The target is an ATPase, or possibly one domain of it: MAVQLVSADSLARSNGVKIVVYGRSGLGKTMLACTMPNPIVLSAESGMLSLKRDNIERIWGPNNPSITYDIPVIQINTVEDLVAAETYLRTDPQGMQFNPILDSATEIAEQVLANAKKQVKDPRQAYGELIEQMTKTIKAFRDLPGRHVLLNFKEERSKDEGTGLTLAGPSMPGQKMGPATPYLTDEVFQLFIGQNPDGSKYRAFRTQPDFNADAKDRSGCLDEVEMPHIGHIINKIMGNGPQQQQ

The starting binder is a nanobody, numbered sequentially along its chain: QVQLVESGGGLVQTGGSLRLSCAASGRTSSIYSMGWFRQAPGKEREFVSSIILSDGSTFYANSVKGRFTISRDNAKNTVYLQMNSLKAEDTAVYYCAATGFRLITGFPPSLYQYWGQGTQVTVSS

Computed backbone of the complex, before any changes:
Amino acid sequence: MAVQLVSADSLARSNGVKIVVYGRSGLGKTMLACTMPNPIVLSAESGMLSLKRDNIERIWGPNNPSITYDIPVIQINTVEDLVAAETYLRTDPQGMQFNPILDSATEIAEQVLANAKKQVKDPRQAYGELIEQMTKTIKAFRDLPGRHVLLNFKEERSKDEGTGLTLAGPSMPGQKMGPATPYLTDEVFQLFIGQNPDGSKYRAFRTQPDFNADAKDRSGCLDEVEMPHIGHIINKIMGNGPQQQQ
Amino acid sequence: QVQLVESGGGLVQTGGSLRLSCAASGRTSSIYSMGWFRQAPGKEREFVSSIILSDGSTFYANSVKGRFTISRDNAKNTVYLQMNSLKAEDTAVYYCAATGFRLITGFPPSLYQYWGQGTQVTVSS
């Protein structure tokens, strides 16, 4: 039986919201973590300058009730690190309180593959099996019951075979993982920079496909352009709009 | 299984110094971060300091930065907490803790799998 048997009704009514976000370097995908309720971040990076309290406060103010300021970050170097984190989140009663962010799944995969290359005589022999294990583990994070999950990806632009046009989408190492990434979740957003009429710039989520960018919202609850706040997105999808929360 | 044993606590006057030690034994290859938490009477256990054993990276709670220094001796599977310029507010039971995660920010007790029994530090004026 599962480690957590709090309520079958609770599990049956809520599987949590699963979100893919992709975007160019420097657009603040990492900062999205502070907008997730009860976040835990998995990262290939050794430093998380963006998630320093001063940086969060600069953007969101010092006492915003929709923001988490003290965010645990686990550094992932190997697939074993990633599996151990997934197991903790799935099976530990305290681990079940966290909503994970893979920031970024692209960089984690790159780091894991780079580290595995150092450990085999012929890296190509192990590459396919490791890609399969990475894919399985990322899907296991997505499928964590009752949890909100954010999977961040680097943006990649590729030619659409049907139109010949360049399409932006999430990036992964390996030829099959990148193109499969938009099918991982019902919510796939591009983080982008837009411009207001006065010339000032803003960051936003694109939630519907554009001619040049892949995106998706299967909930039907989101505007085509949304504020880049994961808790806000979750509330809209689950029927807990701002009037109910605030 | 990993066992952690703290030592070095005691009574000290304000402004004084203490050095805590935590020796790890058992399956120590499974731990990647070690650190210190403290708990004063009636309060929740709070993070003090941690170190990543593989590369020596250190982290500190704001209340102890500049006064406390964490260090390691990997050959002895031991970490140390040098506590200088002690204040009455530092009075607490200090716990050594270890985790199989490489934690680089945010240090909730729930992410630590192994705990010592605690050592009392009392700072009197």

All structures and binding outcomes here are computed predictions, and none has been measured.

With isoleucine in place of the binder's Arg102, valine in place of Ser110 and methionine in place of Leu111, all in the CDR3 loop, does binding match, exceed or fall short of our reference, the starting design? It is predicted to fall far short. In the reference, Arg102 forms a salt bridge with target Asp81 and a backbone hydrogen bond with target Gln75. Ser110 meets the target's Tyr88 and Gln94, and Leu111 nestles against its Ile40, Pro72 and Tyr88. The variant cannot be placed reliably, and no single swap can be blamed.

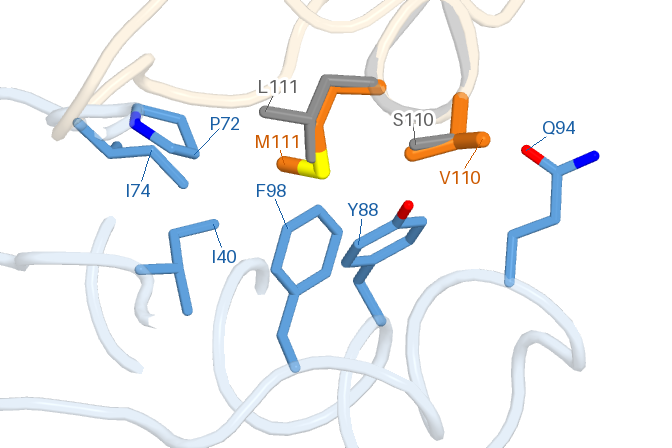
Valine at 110 and methionine at 111, laid onto the reference pose near target Pro72, Tyr88 and Gln94, with old side chains gray, new ones orange and target residues blue. Each close-up shows one of several predicted models, with close polar atoms joined by dashes; the text follows the consensus of the predictions, so the two can differ.

Suppose someone claims that tryptophan in place of Phe101, tyrosine in place of Thr105 and lysine in place of Ser110 make a better binder. Do you agree? Disagree; predicted binding is worse. Tryptophan covers the same hydrophobic target patch as phenylalanine: Ile74, Ala84, Ala85 and Tyr88. Tyrosine keeps the backbone bond to target Val73 and adds hydrogen bonds to the backbone of target Leu51 and Arg53. Lysine trades serine's partners for target Gln97 and Phe98. These contacts do not explain the loss, but they show that reaching more of the target need not help.

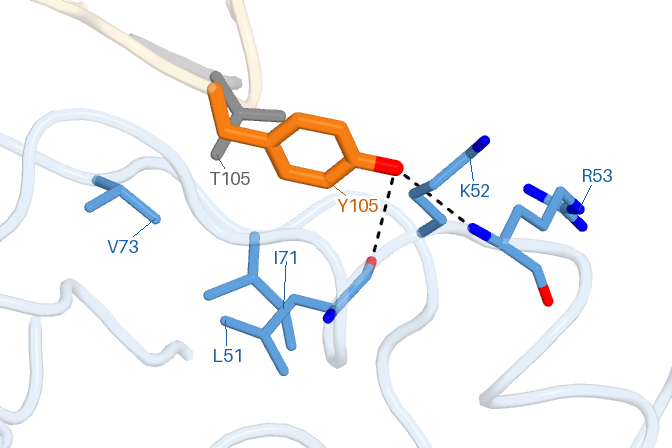
Tyrosine in place of Thr105, with target Leu51, Lys52, Arg53 and Val73.

Would you expect the binder to keep, gain or lose binding with glutamate in place of Phe101, tryptophan in place of Thr105 and tyrosine in place of Leu111? It is expected to lose a great deal, and no dependable complex emerges. Putting a charge on Phe101's hydrophobic patch is plausibly costly, though the larger rings might also crowd target Val73 and Pro72.

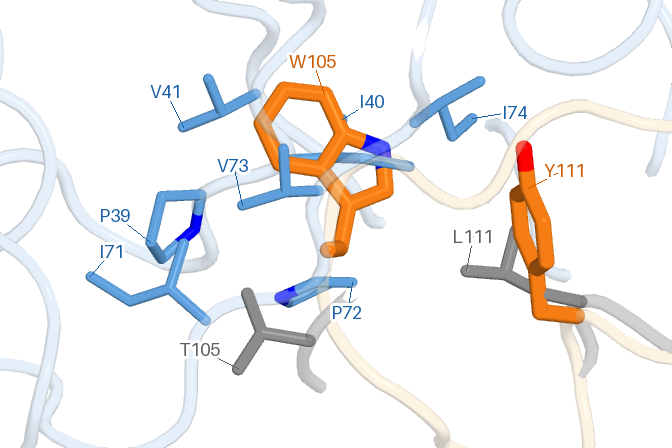
Tyrosine at 111 and tryptophan at 105, laid onto the reference pose near target Ile40, Pro72 and Val73.

Is it favourable to give the binder aspartate in place of Tyr32, tryptophan in place of Phe101 and asparagine in place of Gly106? No, the prediction is strongly unfavourable. Tyr32, in CDR1, only grazes target Asp81, and Gly106 brushes target Ile71, Pro72 and Val73. The variant's position is uncertain, so we can only infer causes: repulsion between aspartates, too much bulk at 101, or the loss of a bend that glycine allows.

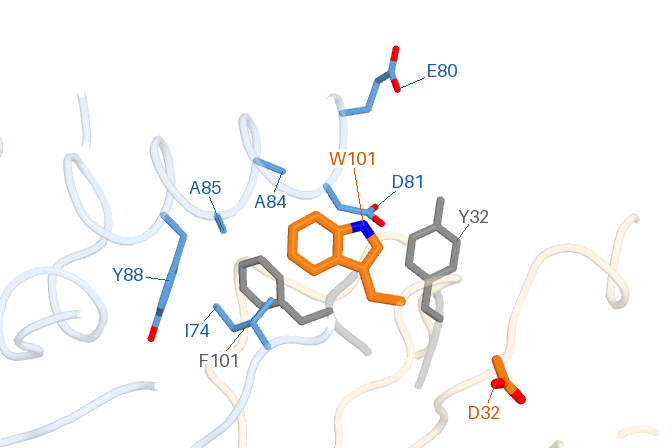
Tryptophan at 101 and aspartate at 32, with target Ile74, Glu80, Asp81 and Tyr88.

Does arginine in place of Pro108, in CDR3, leave the binder better or worse than the reference? Better, by prediction. Proline rests against target Pro72, and arginine keeps that contact while adding a hydrogen bond to the backbone of target Asp70. Its long stem and polar tip seem to let it do both jobs. This swap is carried forward into the new reference.

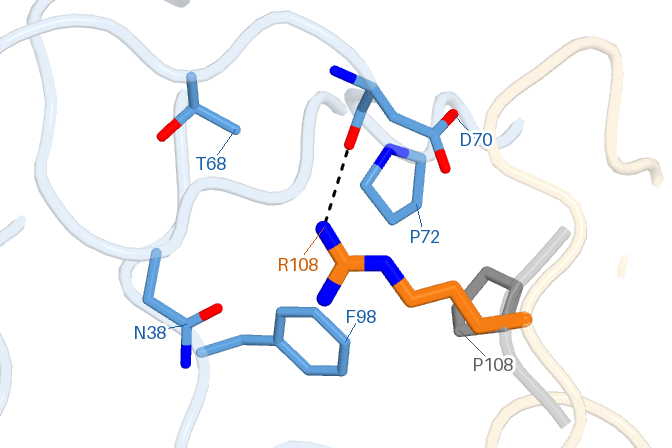
Arginine in place of Pro108, with target Asp70, Pro72 and Phe98.

Now give the binder valine in place of Phe101, asparagine in place of Arg102 and serine in place of Thr105. Does it retain, exceed or fall short of the reference's binding? It is predicted to exceed it. Valine still touches target Ile74, Ala85 and Tyr88. Asparagine replaces the salt bridge to target Asp81 with a hydrogen bond and keeps the backbone bond to target Gln75, while serine holds target Val73 as threonine does.

Elsewhere, binder Tyr32 settles against target Asp81 and Ala84, and binder Ile104 against target Gln75, although the hydrogen bonds from binder Arg108 and Ser110 disappear. Smaller side chains may let the loop seat more closely, but no swap earns the credit alone. All three join the reference.

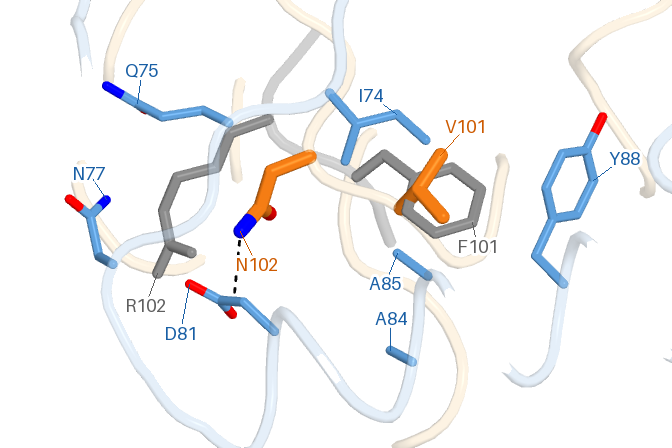
Asparagine at 102 and valine at 101, with target Ile74, Gln75, Asp81 and Tyr88.

Here is a claim: asparagine in place of Leu103 and arginine in place of Gly106 improve the binder. Agree or disagree? Disagree; computed binding is far worse. Both original CDR3 residues only skim the target around Pro72, yet the variant finds no convincing fit. Perhaps one or both shape the loop so that their neighbours can pair with the target's strand.

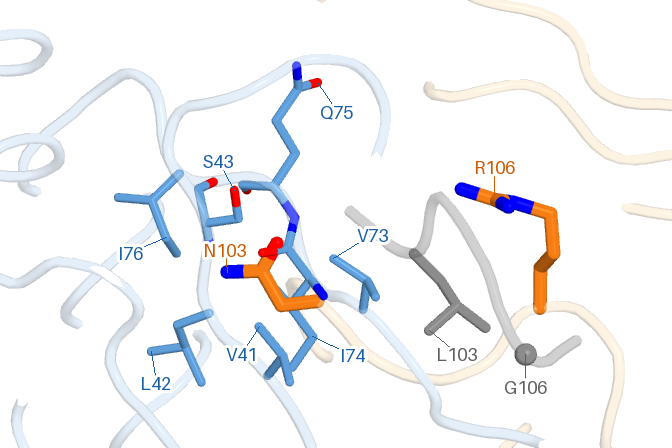
Arginine at 106 and asparagine at 103, laid onto the reference pose near target Val73, Ile74 and Gln75.

Is the binder likely to keep, gain or lose binding with asparagine in place of Ser105 and lysine in place of Tyr112? The prediction is a large loss. Ser105 bonds backbone to backbone with target Val73, whereas Tyr112, also in CDR3, has no lasting contact with the target. Asparagine might disturb the pairing, or lysine might remove internal support for the loop. With no trustworthy structure, this round cannot say which.

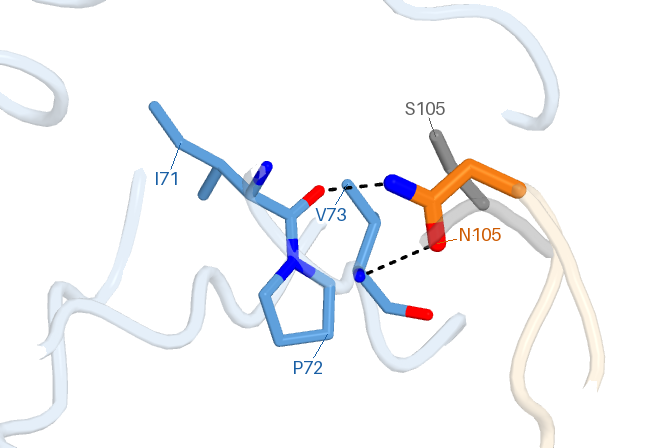
Asparagine in place of Ser105, with target Ile71, Pro72 and Val73.

Could you say whether isoleucine in place of the binder's Asn102, on its own, is a favourable change? No, it is predicted to be very unfavourable. Isoleucine keeps both the backbone bond and the packing with target Gln75, and binder Gln113 even gains contact with target Tyr88. What goes is the hydrogen bond to target Asp81. Arginine and asparagine can each donate to that carboxylate and isoleucine cannot, so the acid probably needs a polar partner here. That may also bear on the first round.

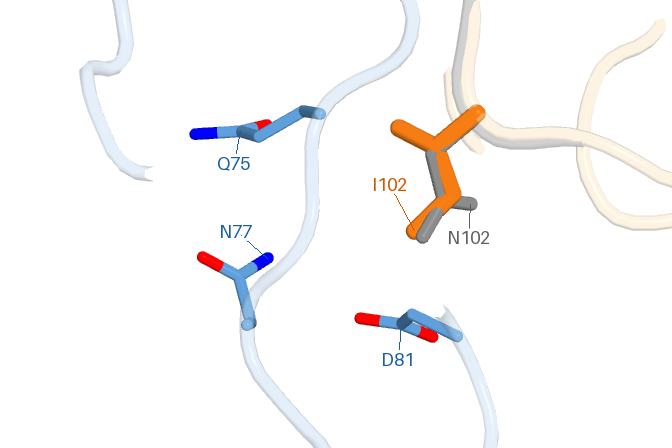
Isoleucine in place of Asn102, with target Gln75, Asn77 and Asp81.

Do aspartate in place of Tyr32 and serine in place of Ile104 leave the binder better or worse off? Far worse, as modelled. In the reference, Tyr32 lies against target Asp81 and Ala84, and Ile104 against target Ser46, Val73 and Gln75. No reliable arrangement is found for the variant. Serine would give up hydrophobic packing and aspartate would again put acid beside acid, and either could account for the result.

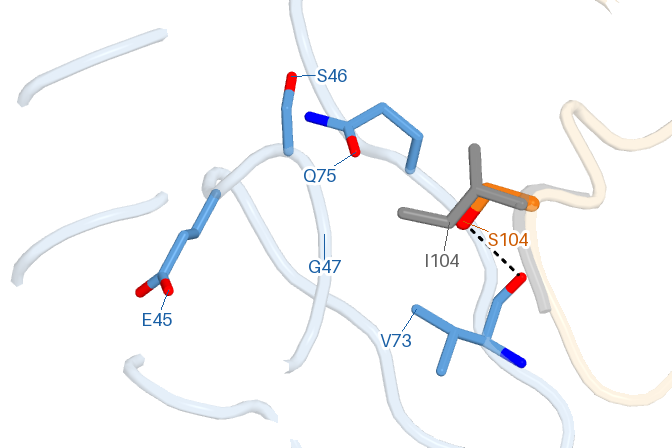
Serine in place of Ile104, with target Ser46, Val73 and Gln75.

With histidine in place of Ile104 and leucine in place of Arg108, does the binder match, surpass or fall short of the reference? Its predicted binding falls far short. Histidine gains a hydrogen bond to the backbone of target Ser46 but leaves target Gln75, while leucine stays on target Pro72. Binder Phe107 now leans on target Asp70, Ile71 and Pro72, and binder Ser105 loses both its backbone bond and its packing with target Val73. The new contacts apparently do not repay the weakened strand pairing.

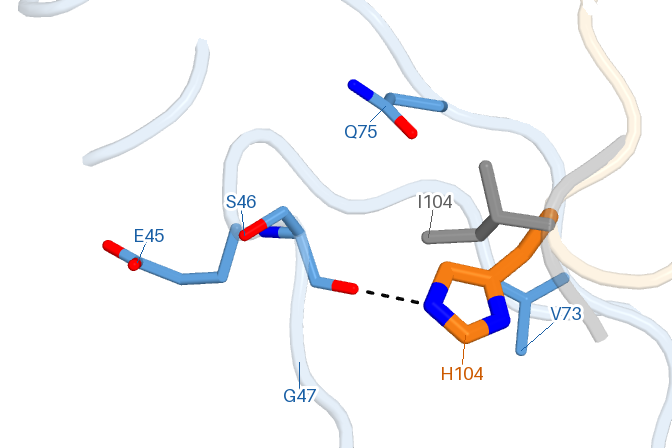
Histidine in place of Ile104, with target Ser46, Val73 and Gln75.

Would you agree that lysine in place of Ser110, alone, makes a better binder? Disagree; predicted binding is about equal. Serine by now hardly reaches target Tyr88 and Gln94. Lysine lies along target Gln94 and Phe98, and binder Gln113 picks up target Tyr88, with no evident benefit. The position seems to tolerate lysine, which hints that the other swaps caused the second round's loss, though the background differs. The reference keeps its serine.

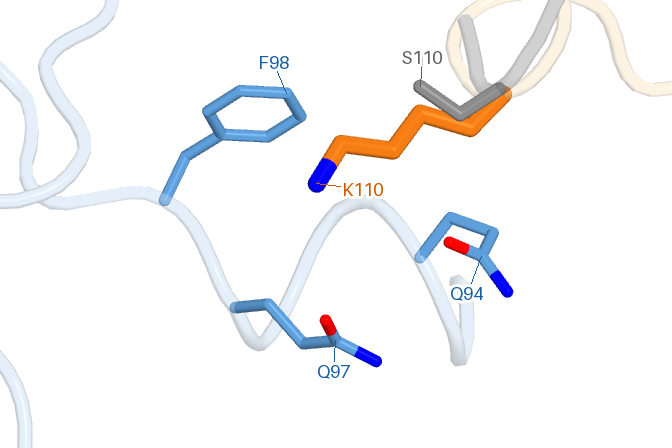
Lysine in place of Ser110, with target Gln94, Gln97 and Phe98.

Should we expect aspartate in place of the binder's Gly100 to keep, gain or lose binding? Expect it to lose heavily. Either residue makes only glancing contact with target Ala84, but with aspartate the binder shifts and its Gln113 comes away from target Asp92. This part of CDR3 may need glycine's flexibility, or a negative charge may be unwelcome near a helix that already carries acids.

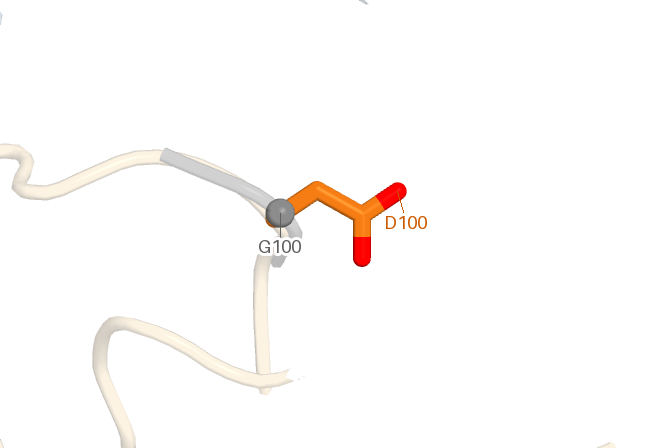
Aspartate in place of Gly100, with no target residue close enough to be drawn.

Are leucine in place of Ile104 and lysine in place of Gly106 favourable for the binder? No, they are computed to be highly unfavourable, and the variant has no well-defined position on the target. Leucine looks conservative, but it moves the branch point of a side chain fitted against target Val73 and Gln75. Lysine replaces a glycine that passes lightly by target Asp70, Ile71 and Pro72. Each replacement of Gly106 so far accompanies a large predicted loss, but always beside another swap, so its role remains a suspicion.

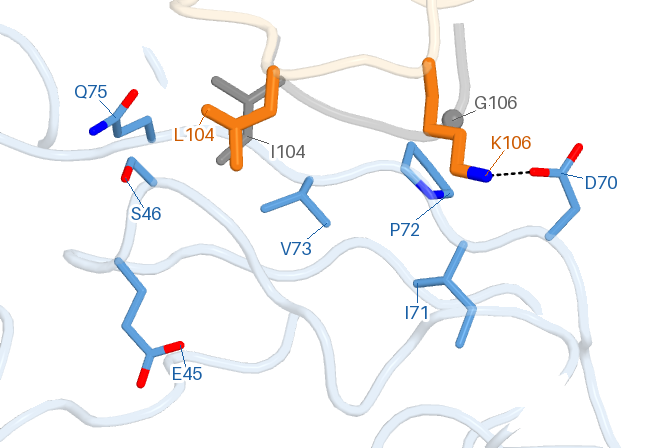
Leucine at 104 and lysine at 106, with target Ser46, Asp70, Pro72 and Val73.

Do isoleucine in place of Thr99 and valine in place of Ile104 leave the binder better or worse than the reference? Far better, the prediction says. Thr99, early in CDR3, has no stable target contact, whereas isoleucine reaches the ring of target Tyr88. Valine lets go of target Ser46 but keeps the packing with target Val73 and Gln75 and the backbone bond to Val73. Binder Arg108 regains its hydrogen bond to target Asp70 and adds a salt bridge, and the backbone of binder Leu111 bonds to target Tyr88. Better hydrophobic cover and a closer fit along the strand may both contribute, but neither swap is tried alone. Both are kept.

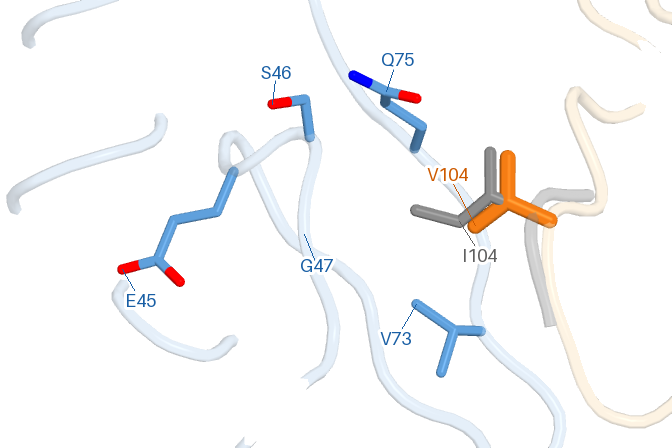
Valine in place of Ile104, with target Ser46, Val73 and Gln75.

The design from this last round is the best overall, with far better predicted binding than the start. It carries Ile99, Val101, Asn102, Val104, Ser105 and Arg108: QVQLVESGGGLVQTGGSLRLSCAASGRTSSIYSMGWFRQAPGKEREFVSSIILSDGSTFYANSVKGRFTISRDNAKNTVYLQMNSLKAEDTAVYYCAAIGVNLVSGFRPSLYQYWGQGTQVTVSS

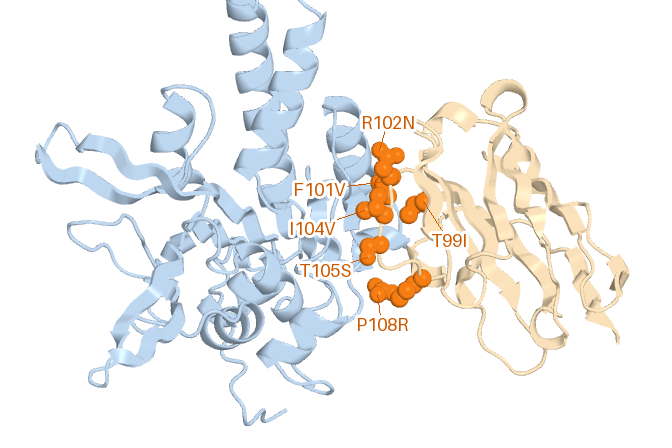
The whole final complex, with the target pale blue, the binder pale orange and the side chains that differ from the start as orange spheres.

So what does this target want from a binder? The predictions favour a CDR3 that pairs with the target's strand, using the backbone of binder residues 102, 104 and 105 against target Gln75 and Val73. Along that stretch they favour a hydrogen bond donor at 102 for target Asp81, a compact beta-branched hydrophobic residue at 104 and a small side chain at 105. Beside it, they favour aliphatic residues at binder 99, 101 and 111 for the surface around target Tyr88, Ile74 and Pro72, and arginine at 108 to reach target Asp70. Binder Tyr32 and Gln113 round out the interface at target Ala84 and Asp92, while position 110 accepts serine or lysine.

The clearest things to avoid, each predicted from a lone swap, are isoleucine at binder 102 and aspartate at 100. With less certainty, because the swaps come in groups, the predictions also disfavour acids at 32 and 101, tryptophan at 101, large rings at 105, serine, histidine or leucine at 104, and giving up the glycine at 106.